A nanobody against a helical face of a UPF0033 domain

A greasy surface with charges scattered around it poses a double problem for a binder, which has to cover the nonpolar side chains without stranding the charged ones away from water or a partner. The site considered here, on a UPF0033 domain-containing protein from Actinomycetota, was such a surface. It was almost entirely helical and mixed proline, isoleucine, methionine and tryptophan with lysine, arginine and aspartate. The structures described here were all computed, and each effect on binding came from a calculated assessment of the interface, with no experiment behind it.

Target sequence: MATELDCRGKRCPLPIIELSKKIKESELGQEVLLLSDDPATAADLTAWARMTGNEFKVISTDNFLITKSN

Starting nanobody sequence: QVQLQESGGGLVQAGGSLRLSCATSTHLSDGYAIAWFRQAPGKEREFVAVLYLGIDIADYANSVKNRFTISRDNAKNTVYLQMNSLKPEDTAVYYCAARYGFSARHRPETFDNWGQGTQVTVSS

Predicted complex (target, then binder):
């Protein structure tokens, strides 16, 4: 079951910082639903996922599903 | 404006190791990154490694992956670049730089503050 992390109204890099902290405390395979309306979110997530070895997909506008893969 | 000061450069034989230090004049908040760039004579400044502070995520250029390690000492406002298995092609002036925020590309023009550089020379 995915844990919701609501970062709407926050500017990057803040949503990514919060996401990273949540993922660090999560178990492998745990999903996080990130809500973020900063237009830079998708680009920042792409970089973050590559650097950390985790995965994400865009569910809908401002909704990103992250899976702890590492 | 934060001031950056590099140290630890020098002459070393191929296969050797050096540790570079980048001291910051003040504590940088969690949104900042510290990166190392290097510039060999006649070449453009190239990305080496970056550490995103607060969350301790690192990234490396392919040419240095598995040989160089970036880390920090929170108590000393200092970021380190441990350089192992050095090659003559690692010879360059090494610069540390700071920026706020993430970037998919580690281009020098996106960094706001720069150190003066420290020379690393790797002899064959």
């Amino acid at each position: 079951m995915a844990t919701e992390l609501d970062c709407r109204g926050k500017r990057c890099p803040l949503p990514i910082i919060e996401l990273s902290k949540k993922i660090k405390e999560s178990e492998l395979g745990q999903e996080v639903l990130l809500l973020s309306d900063d237009p830079a979110t998708a680009a920042d997530l792409t970089a973050w996922a590559r650097m950390t070895g985790n995965e994400f997909k865009v569910i809908s506008t401002d909704n990103f599903l992250i899976t702890k893969s590492n | 404006q934060v001031q950056l000061q590099e140290s630890g450069g020098g002459l070393v034989q191929a296969g050797g190791s050096l540790r570079l230090s980048c001291a910051t004049s003040t504590h940088l908040s969690d949104g900042y990154a510290i990166a190392w760039f290097r510039q060999a004579p006649g070449k453009e400044r190239e990305f080496v490694a970056v550490l995103y502070l607060g969350i301790d995520i690192a990234d490396y250029a392919n040419s240095v992956k598995n040989r160089f390690t970036i880390s920090r000492d929170n108590a000393k406002n200092t970021v380190y670049l441990q350089m192992n298995s050095l090659k003559p092609e690692d010879t360059a002036v090494y610069y540390c730089a700071a920026r706020y925020g993430f970037s998919a590309r580690h281009r020098p023009e996106t960094f706001d503050n720069w150190g003066q550089g420290t020379q690393v020379t790797v002899s064959s």

Residues are numbered sequentially along each chain, without an antibody numbering scheme. In the starting model, the nanobody's CDR1 supplied a salt bridge from D30 to target K21. In CDR2, Y52 lay against target M51, I57 against M51 and T52, and I55 against I17 and S20, with a backbone hydrogen bond to K24. Nanobody D59 paired with target R50 and also touched M51. From CDR3, Y100 rested on target P13, while F102 met P13, I16, D44 and M51. Every substitution was made in the nanobody, and each mutant was compared with the reference, meaning the highest-ranking design at that point.

The F111Y mutant ranked lower than the starting design. Neither side chain at this CDR3 position kept a lasting contact with the target, yet the mutant lost the salt bridge from D30 to target K21 and the contact between I57 and target T52. The added hydroxyl may have acted indirectly through the shape of the loop, although the contacts did not show how.

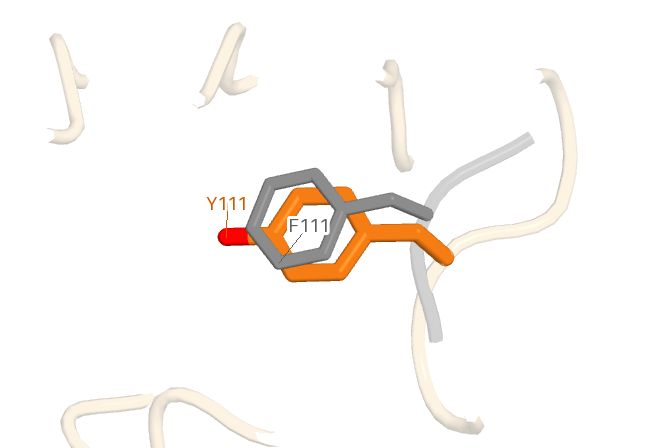
F111Y, with no target residue near enough to draw; in the close-ups the old side chain is gray, the new one orange and target residues blue. Here and below, any dashes link polar atoms that lie close in one sampled model; only those that persist from model to model count as bonds in the text.

Y100S was predicted to be damaging. The CDR3 tyrosine had rested on target P13, a common pairing in which an aromatic ring covers the nonpolar ring of proline. Serine is too short and polar to do the same, which was a likely cause. The mutant could not be placed reliably on the target, so its own contacts were unknown.

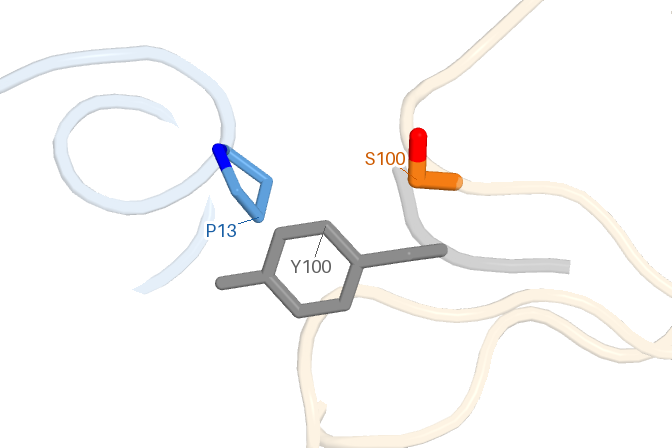
Y100S and target P13.

With Y100G, the modelled interface deteriorated sharply. No dependable arrangement of the complex emerged. Glycine removed the whole side chain that had covered target P13, and it may also have loosened the CDR3 backbone, which would fit a larger penalty than serine incurred.

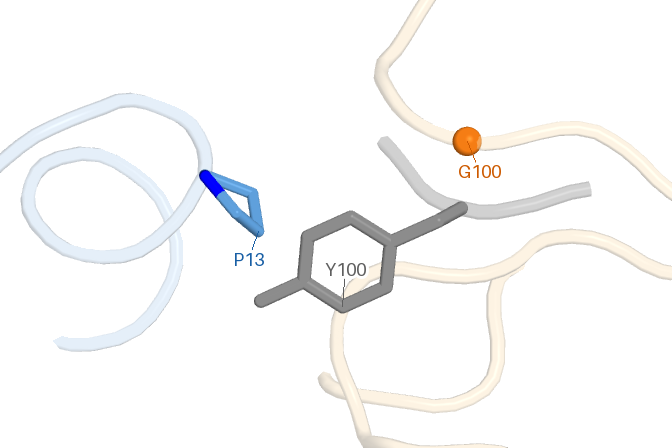
Position 100 in the Y100G mutant, shown with target P13.

D30Y was expected to reduce affinity greatly. The CDR1 aspartate had formed a salt bridge with target K21, and tyrosine offered bulk but no negative charge. Loss of that ion pair was the simplest explanation, though the mutant's position on the target was too uncertain to check it.

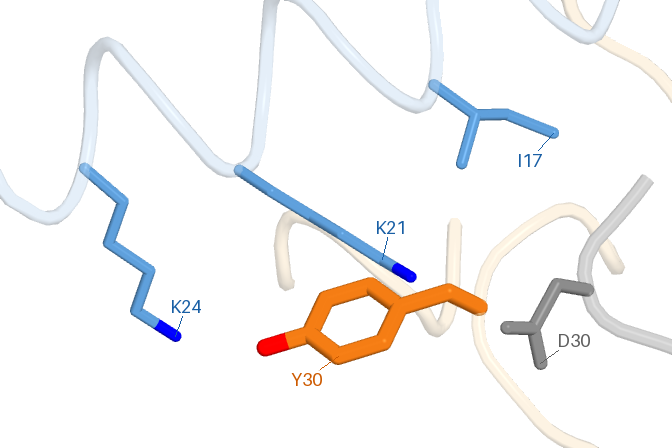
D30Y beside target I17, K21 and K24.

The predicted effect of F102Y was negative. This CDR3 phenylalanine sat among target P13, I16, D44 and M51, in largely nonpolar surroundings. A hydroxyl on the ring might have lacked room there, or given up water without finding a good hydrogen bond. With no trustworthy model of the mutant complex, the two possibilities could not be separated.

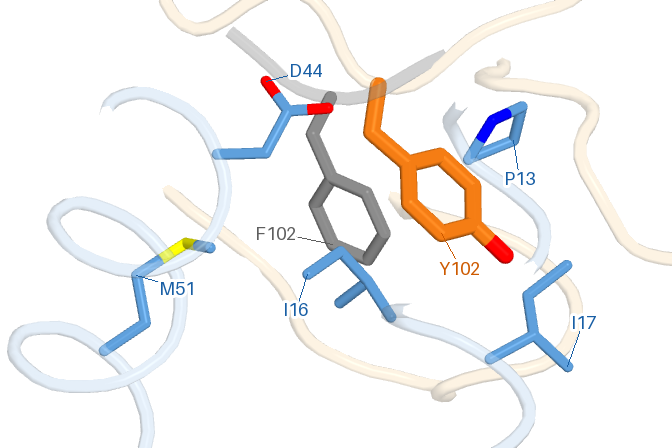
F102Y with target P13, I16, I17, D44 and M51.

Y52E also ranked lower, leaving the starting design as the reference. The CDR2 tyrosine had lain against target M51, whose flexible, sulfur-containing side chain associates well with aromatic rings. Glutamate presumably made a poor partner because it put a charge beside that nonpolar group. How the mutant would sit on the target remained unresolved.

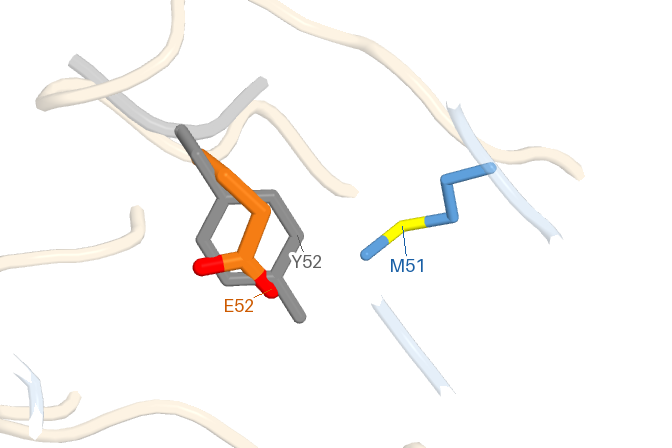
Y52E next to target M51.

A104G was predicted to be strongly advantageous, and this mutant became the reference. The CDR3 alanine had only grazed target A47 and R50, and the glycine grazed these and M51. In the new reference, nearby F102 also reached target A47 and W48. Removing the methyl group may have let the loop settle closer to the helix, or adopt a backbone shape that is easier for glycine. The slight contacts of residue 104 itself could hardly explain so large a gain.

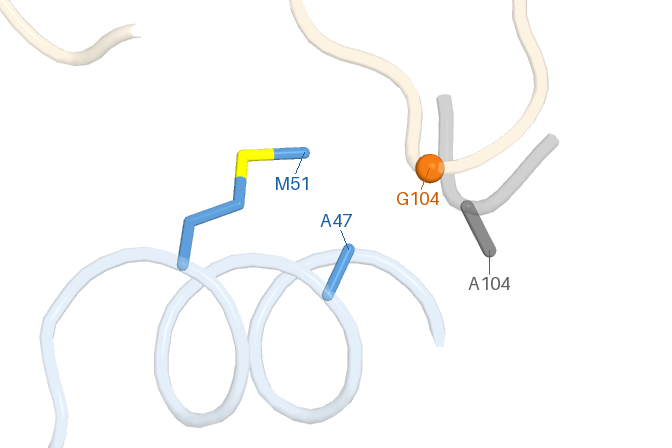
A104G alongside target A47 and M51.

In that background, D30G ranked far lower. The salt bridge to target K21 disappeared, and the glycine merely brushed target I17. Over in CDR3, F102 lost its contacts with target A47 and W48. A large replacement and a tiny one had now both fared badly at position 30, which pointed to the missing carboxylate more than to side-chain size.

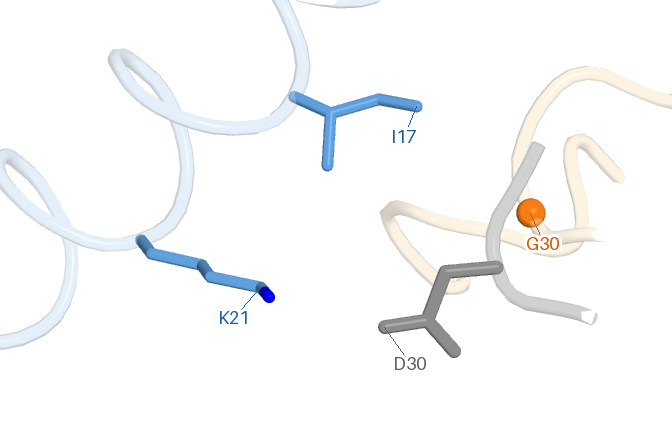
D30G with target I17 and K21.

S103R was expected to reduce affinity. The CDR3 serine had made only glancing contact with target M51, and arginine did little more, skimming A47 and M51. In CDR2, I55 gained a contact with target K21. The contacts gave no clear reason for the decline, though a long, charged side chain may have been awkward in this part of the loop.

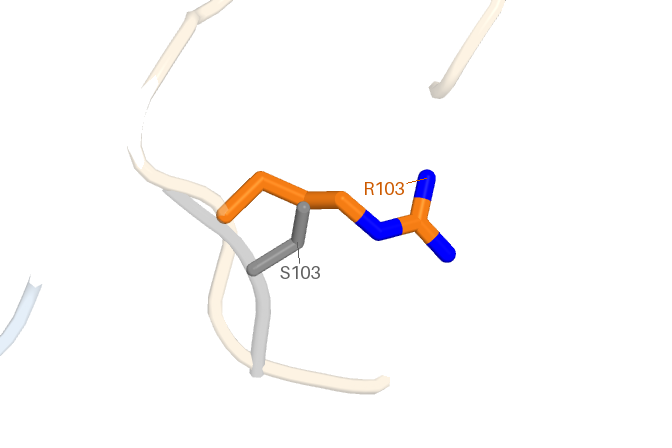
S103R, with no target residue close enough to be shown.

The modelled interface deteriorated severely with G31L. This CDR1 glycine lay just within reach of target P13 and I17, and the leucine mutant yielded no reliable complex. Although leucine would seem to suit those nonpolar neighbours, there may have been no space for it, or the loop may have needed a backbone conformation that favors glycine.

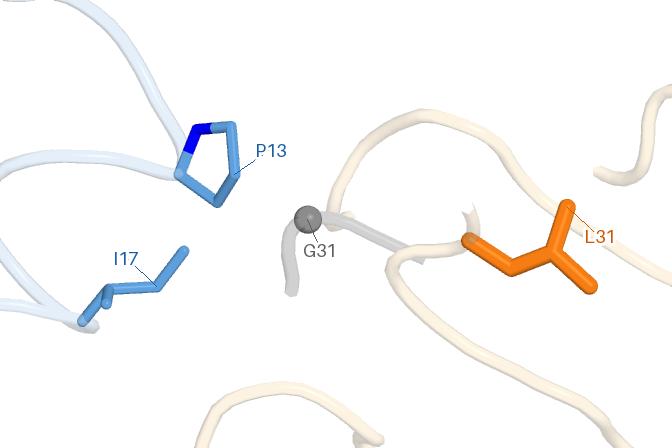
G31L laid onto the earlier design's pose, with target P13 and I17.

For F102K, the predicted effect was strongly negative. In the reference, the ring was surrounded by target P13, I16, D44, A47, W48 and M51. Lysine could in principle have paired with D44, but it would have brought a charge into a mostly hydrophobic hollow and filled it less well than a flat ring. This remained an inference, since the mutant's placement was uncertain.

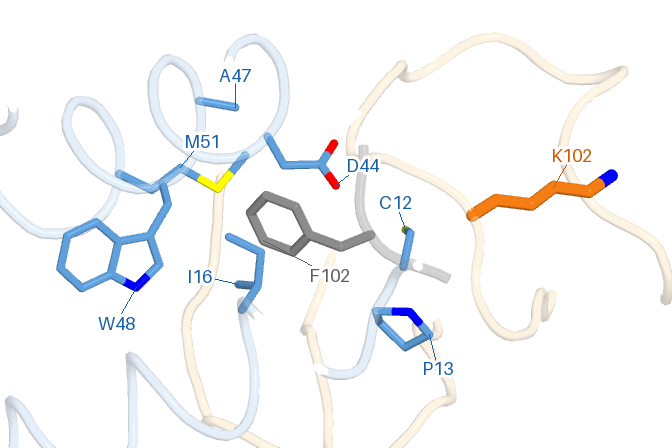
F102K superimposed on the earlier design's pose, among target C12, P13, I16, D44, A47, W48 and M51.

The G101S mutant ranked higher and took over as the reference, carrying A104G with it. Glycine and serine both made only light contact with target C12 and P13, so no new interaction accounted for the gain. Serine restricts the backbone more than glycine does, and it may have steadied the stretch of CDR3 between Y100 and F102.

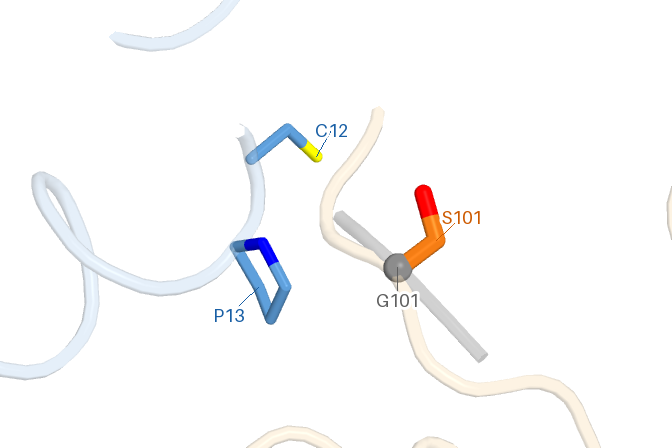
G101S near target C12 and P13.

Tried again with S101 in place, G31L was predicted to be highly damaging. The glycine had still been brushing target P13 and I17, and once more the leucine mutant could not be positioned with confidence. The change in CDR3 had apparently done nothing to ease the constraint on CDR1.

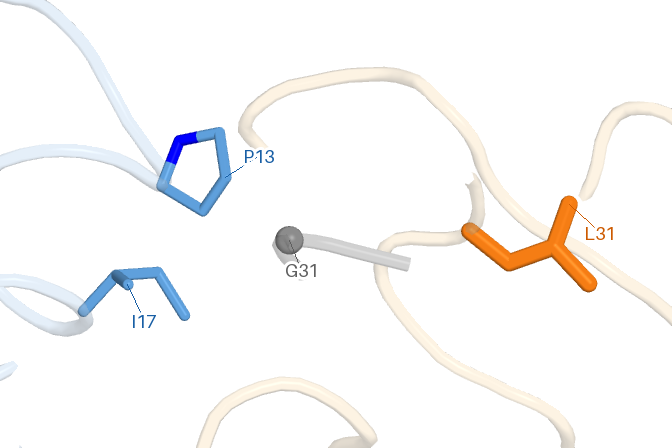
G31L and target P13 and I17, with the mutant overlaid on the earlier design's pose.

Y100V was expected to reduce affinity substantially. It took the aromatic ring away from target P13 and gave no credible model of the complex. Valine is nonpolar, but it is short and branches close to the backbone. Taken with the serine and glycine mutants, this suggested that the position needed the reach and flat face of a ring, and that hydrophobicity alone was insufficient.

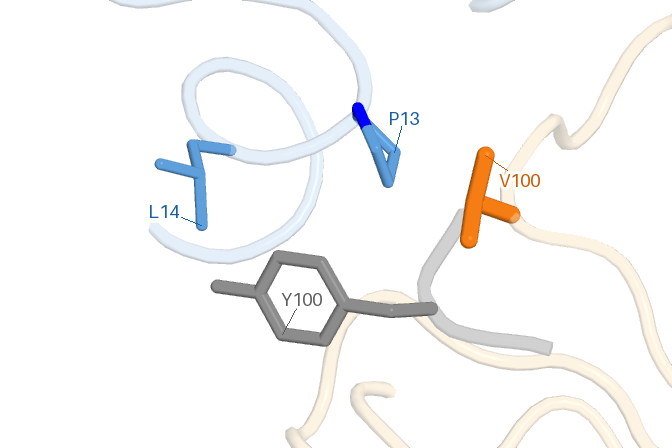
Y100V with target P13 and L14.

With Y52F the modelled interface improved, and the substitution joined G101S and A104G in the reference. Phenylalanine kept the contact that tyrosine had made with target M51. The hydroxyl therefore seemed dispensable, and removing it may have lowered the cost of shedding water beside the methionine. That reading also fitted the poor result with glutamate, which was more polar still and had no ring.

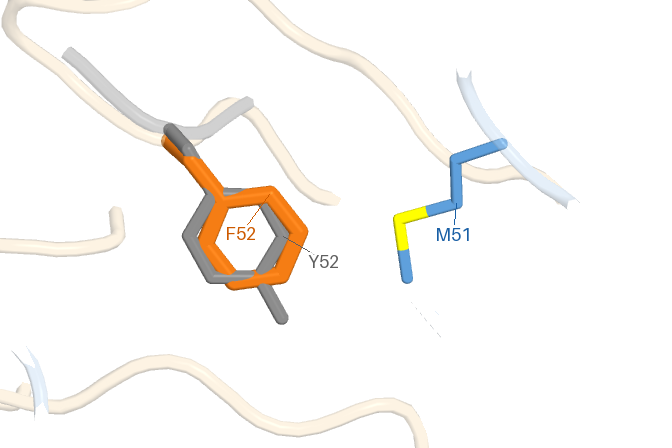
Y52F beside target M51.

F102K, repeated on this reference, ranked far lower. The phenylalanine had been in contact with target P13, I16, D44, W48 and M51, whereas the lysine mutant again found no well-defined position. Along with the tyrosine result, this implied that the hollow disfavored added polarity, whether a hydroxyl or a full charge.

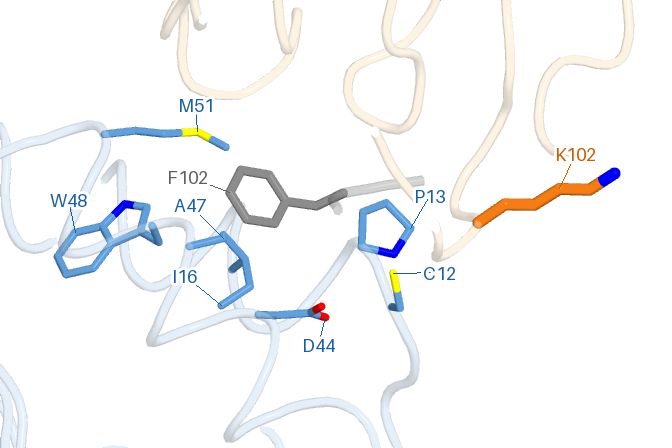
F102K placed on the earlier design's pose, with target C12, P13, I16, D44, A47, W48 and M51.

G31V had a large negative predicted effect. As with leucine, the glycine's faint contacts with target P13 and I17 gave way to a complex that could not be modelled reliably. Valine's smaller size was no help, consistent with either a very tight gap or a backbone that needed glycine.

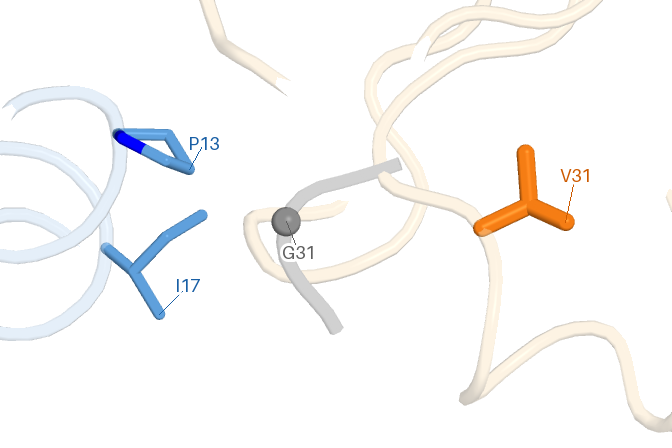
G31V overlaid on the earlier design's pose, near target P13 and I17.

S103K was predicted to be damaging. The serine had lightly touched target D44 and M51. Lysine formed a salt bridge with D44, and neighbouring F102 regained its contact with target A47, so the contacts did not explain the decline. Exposed salt bridges often return little once the costs of shedding water and immobilizing a long side chain are paid. As with arginine, a long, positive residue appeared to suit this position less well than serine.

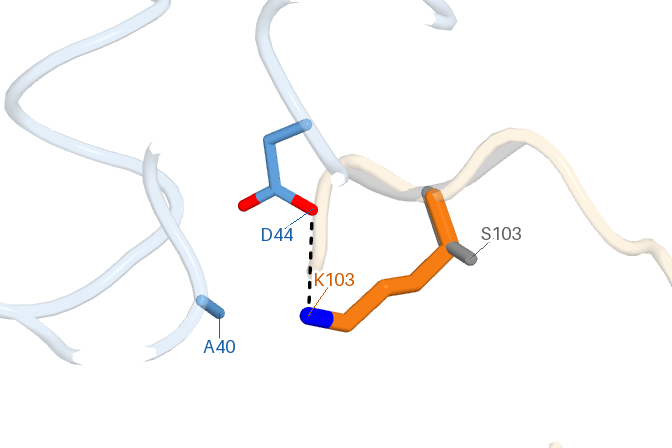
S103K with target A40 and D44.

The best design overall carried Y52F, G101S and A104G. It ranked far higher than the starting nanobody, and its interface was predicted with confidence.

Final nanobody sequence: QVQLQESGGGLVQAGGSLRLSCATSTHLSDGYAIAWFRQAPGKEREFVAVLFLGIDIADYANSVKNRFTISRDNAKNTVYLQMNSLKPEDTAVYYCAARYSFSGRHRPETFDNWGQGTQVTVSS

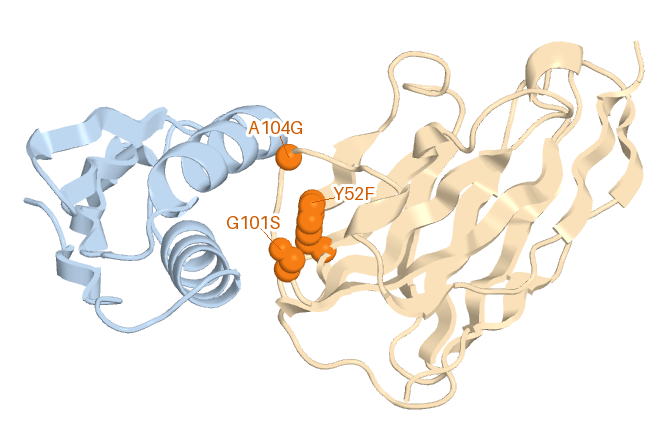
The whole final complex, with the target in pale blue, the nanobody in pale orange and the side chains that differ from the start as orange spheres.

For this target, the predictions favored aromatic rings over the nonpolar centre of the site. Nanobody F102 occupied the hollow formed by target P13, I16, D44, W48 and M51, Y100 covered target P13, and phenylalanine was preferred at position 52 against target M51. Around them, the models favored keeping the negative charge of D30 opposite target K21. Nanobody D59 paired with target R50, I57 lay against target M51 and T52, and I55 met target I17, S20 and K21 while hydrogen bonding through its backbone to K24. These three nanobody residues were never varied, so their importance rested on contacts alone.

Where the loops only skimmed the target, the predictions favored small residues: glycine at nanobody positions 31 and 104, and serine at 101 and 103. They argued against adding polarity at 52 or 102, shortening the side chain at 100, removing the charge at 30, adding bulk at 31, and placing a long, positive side chain at 103, even one that formed a salt bridge. They also favored keeping F111 over tyrosine, although that position made no lasting contact with the target.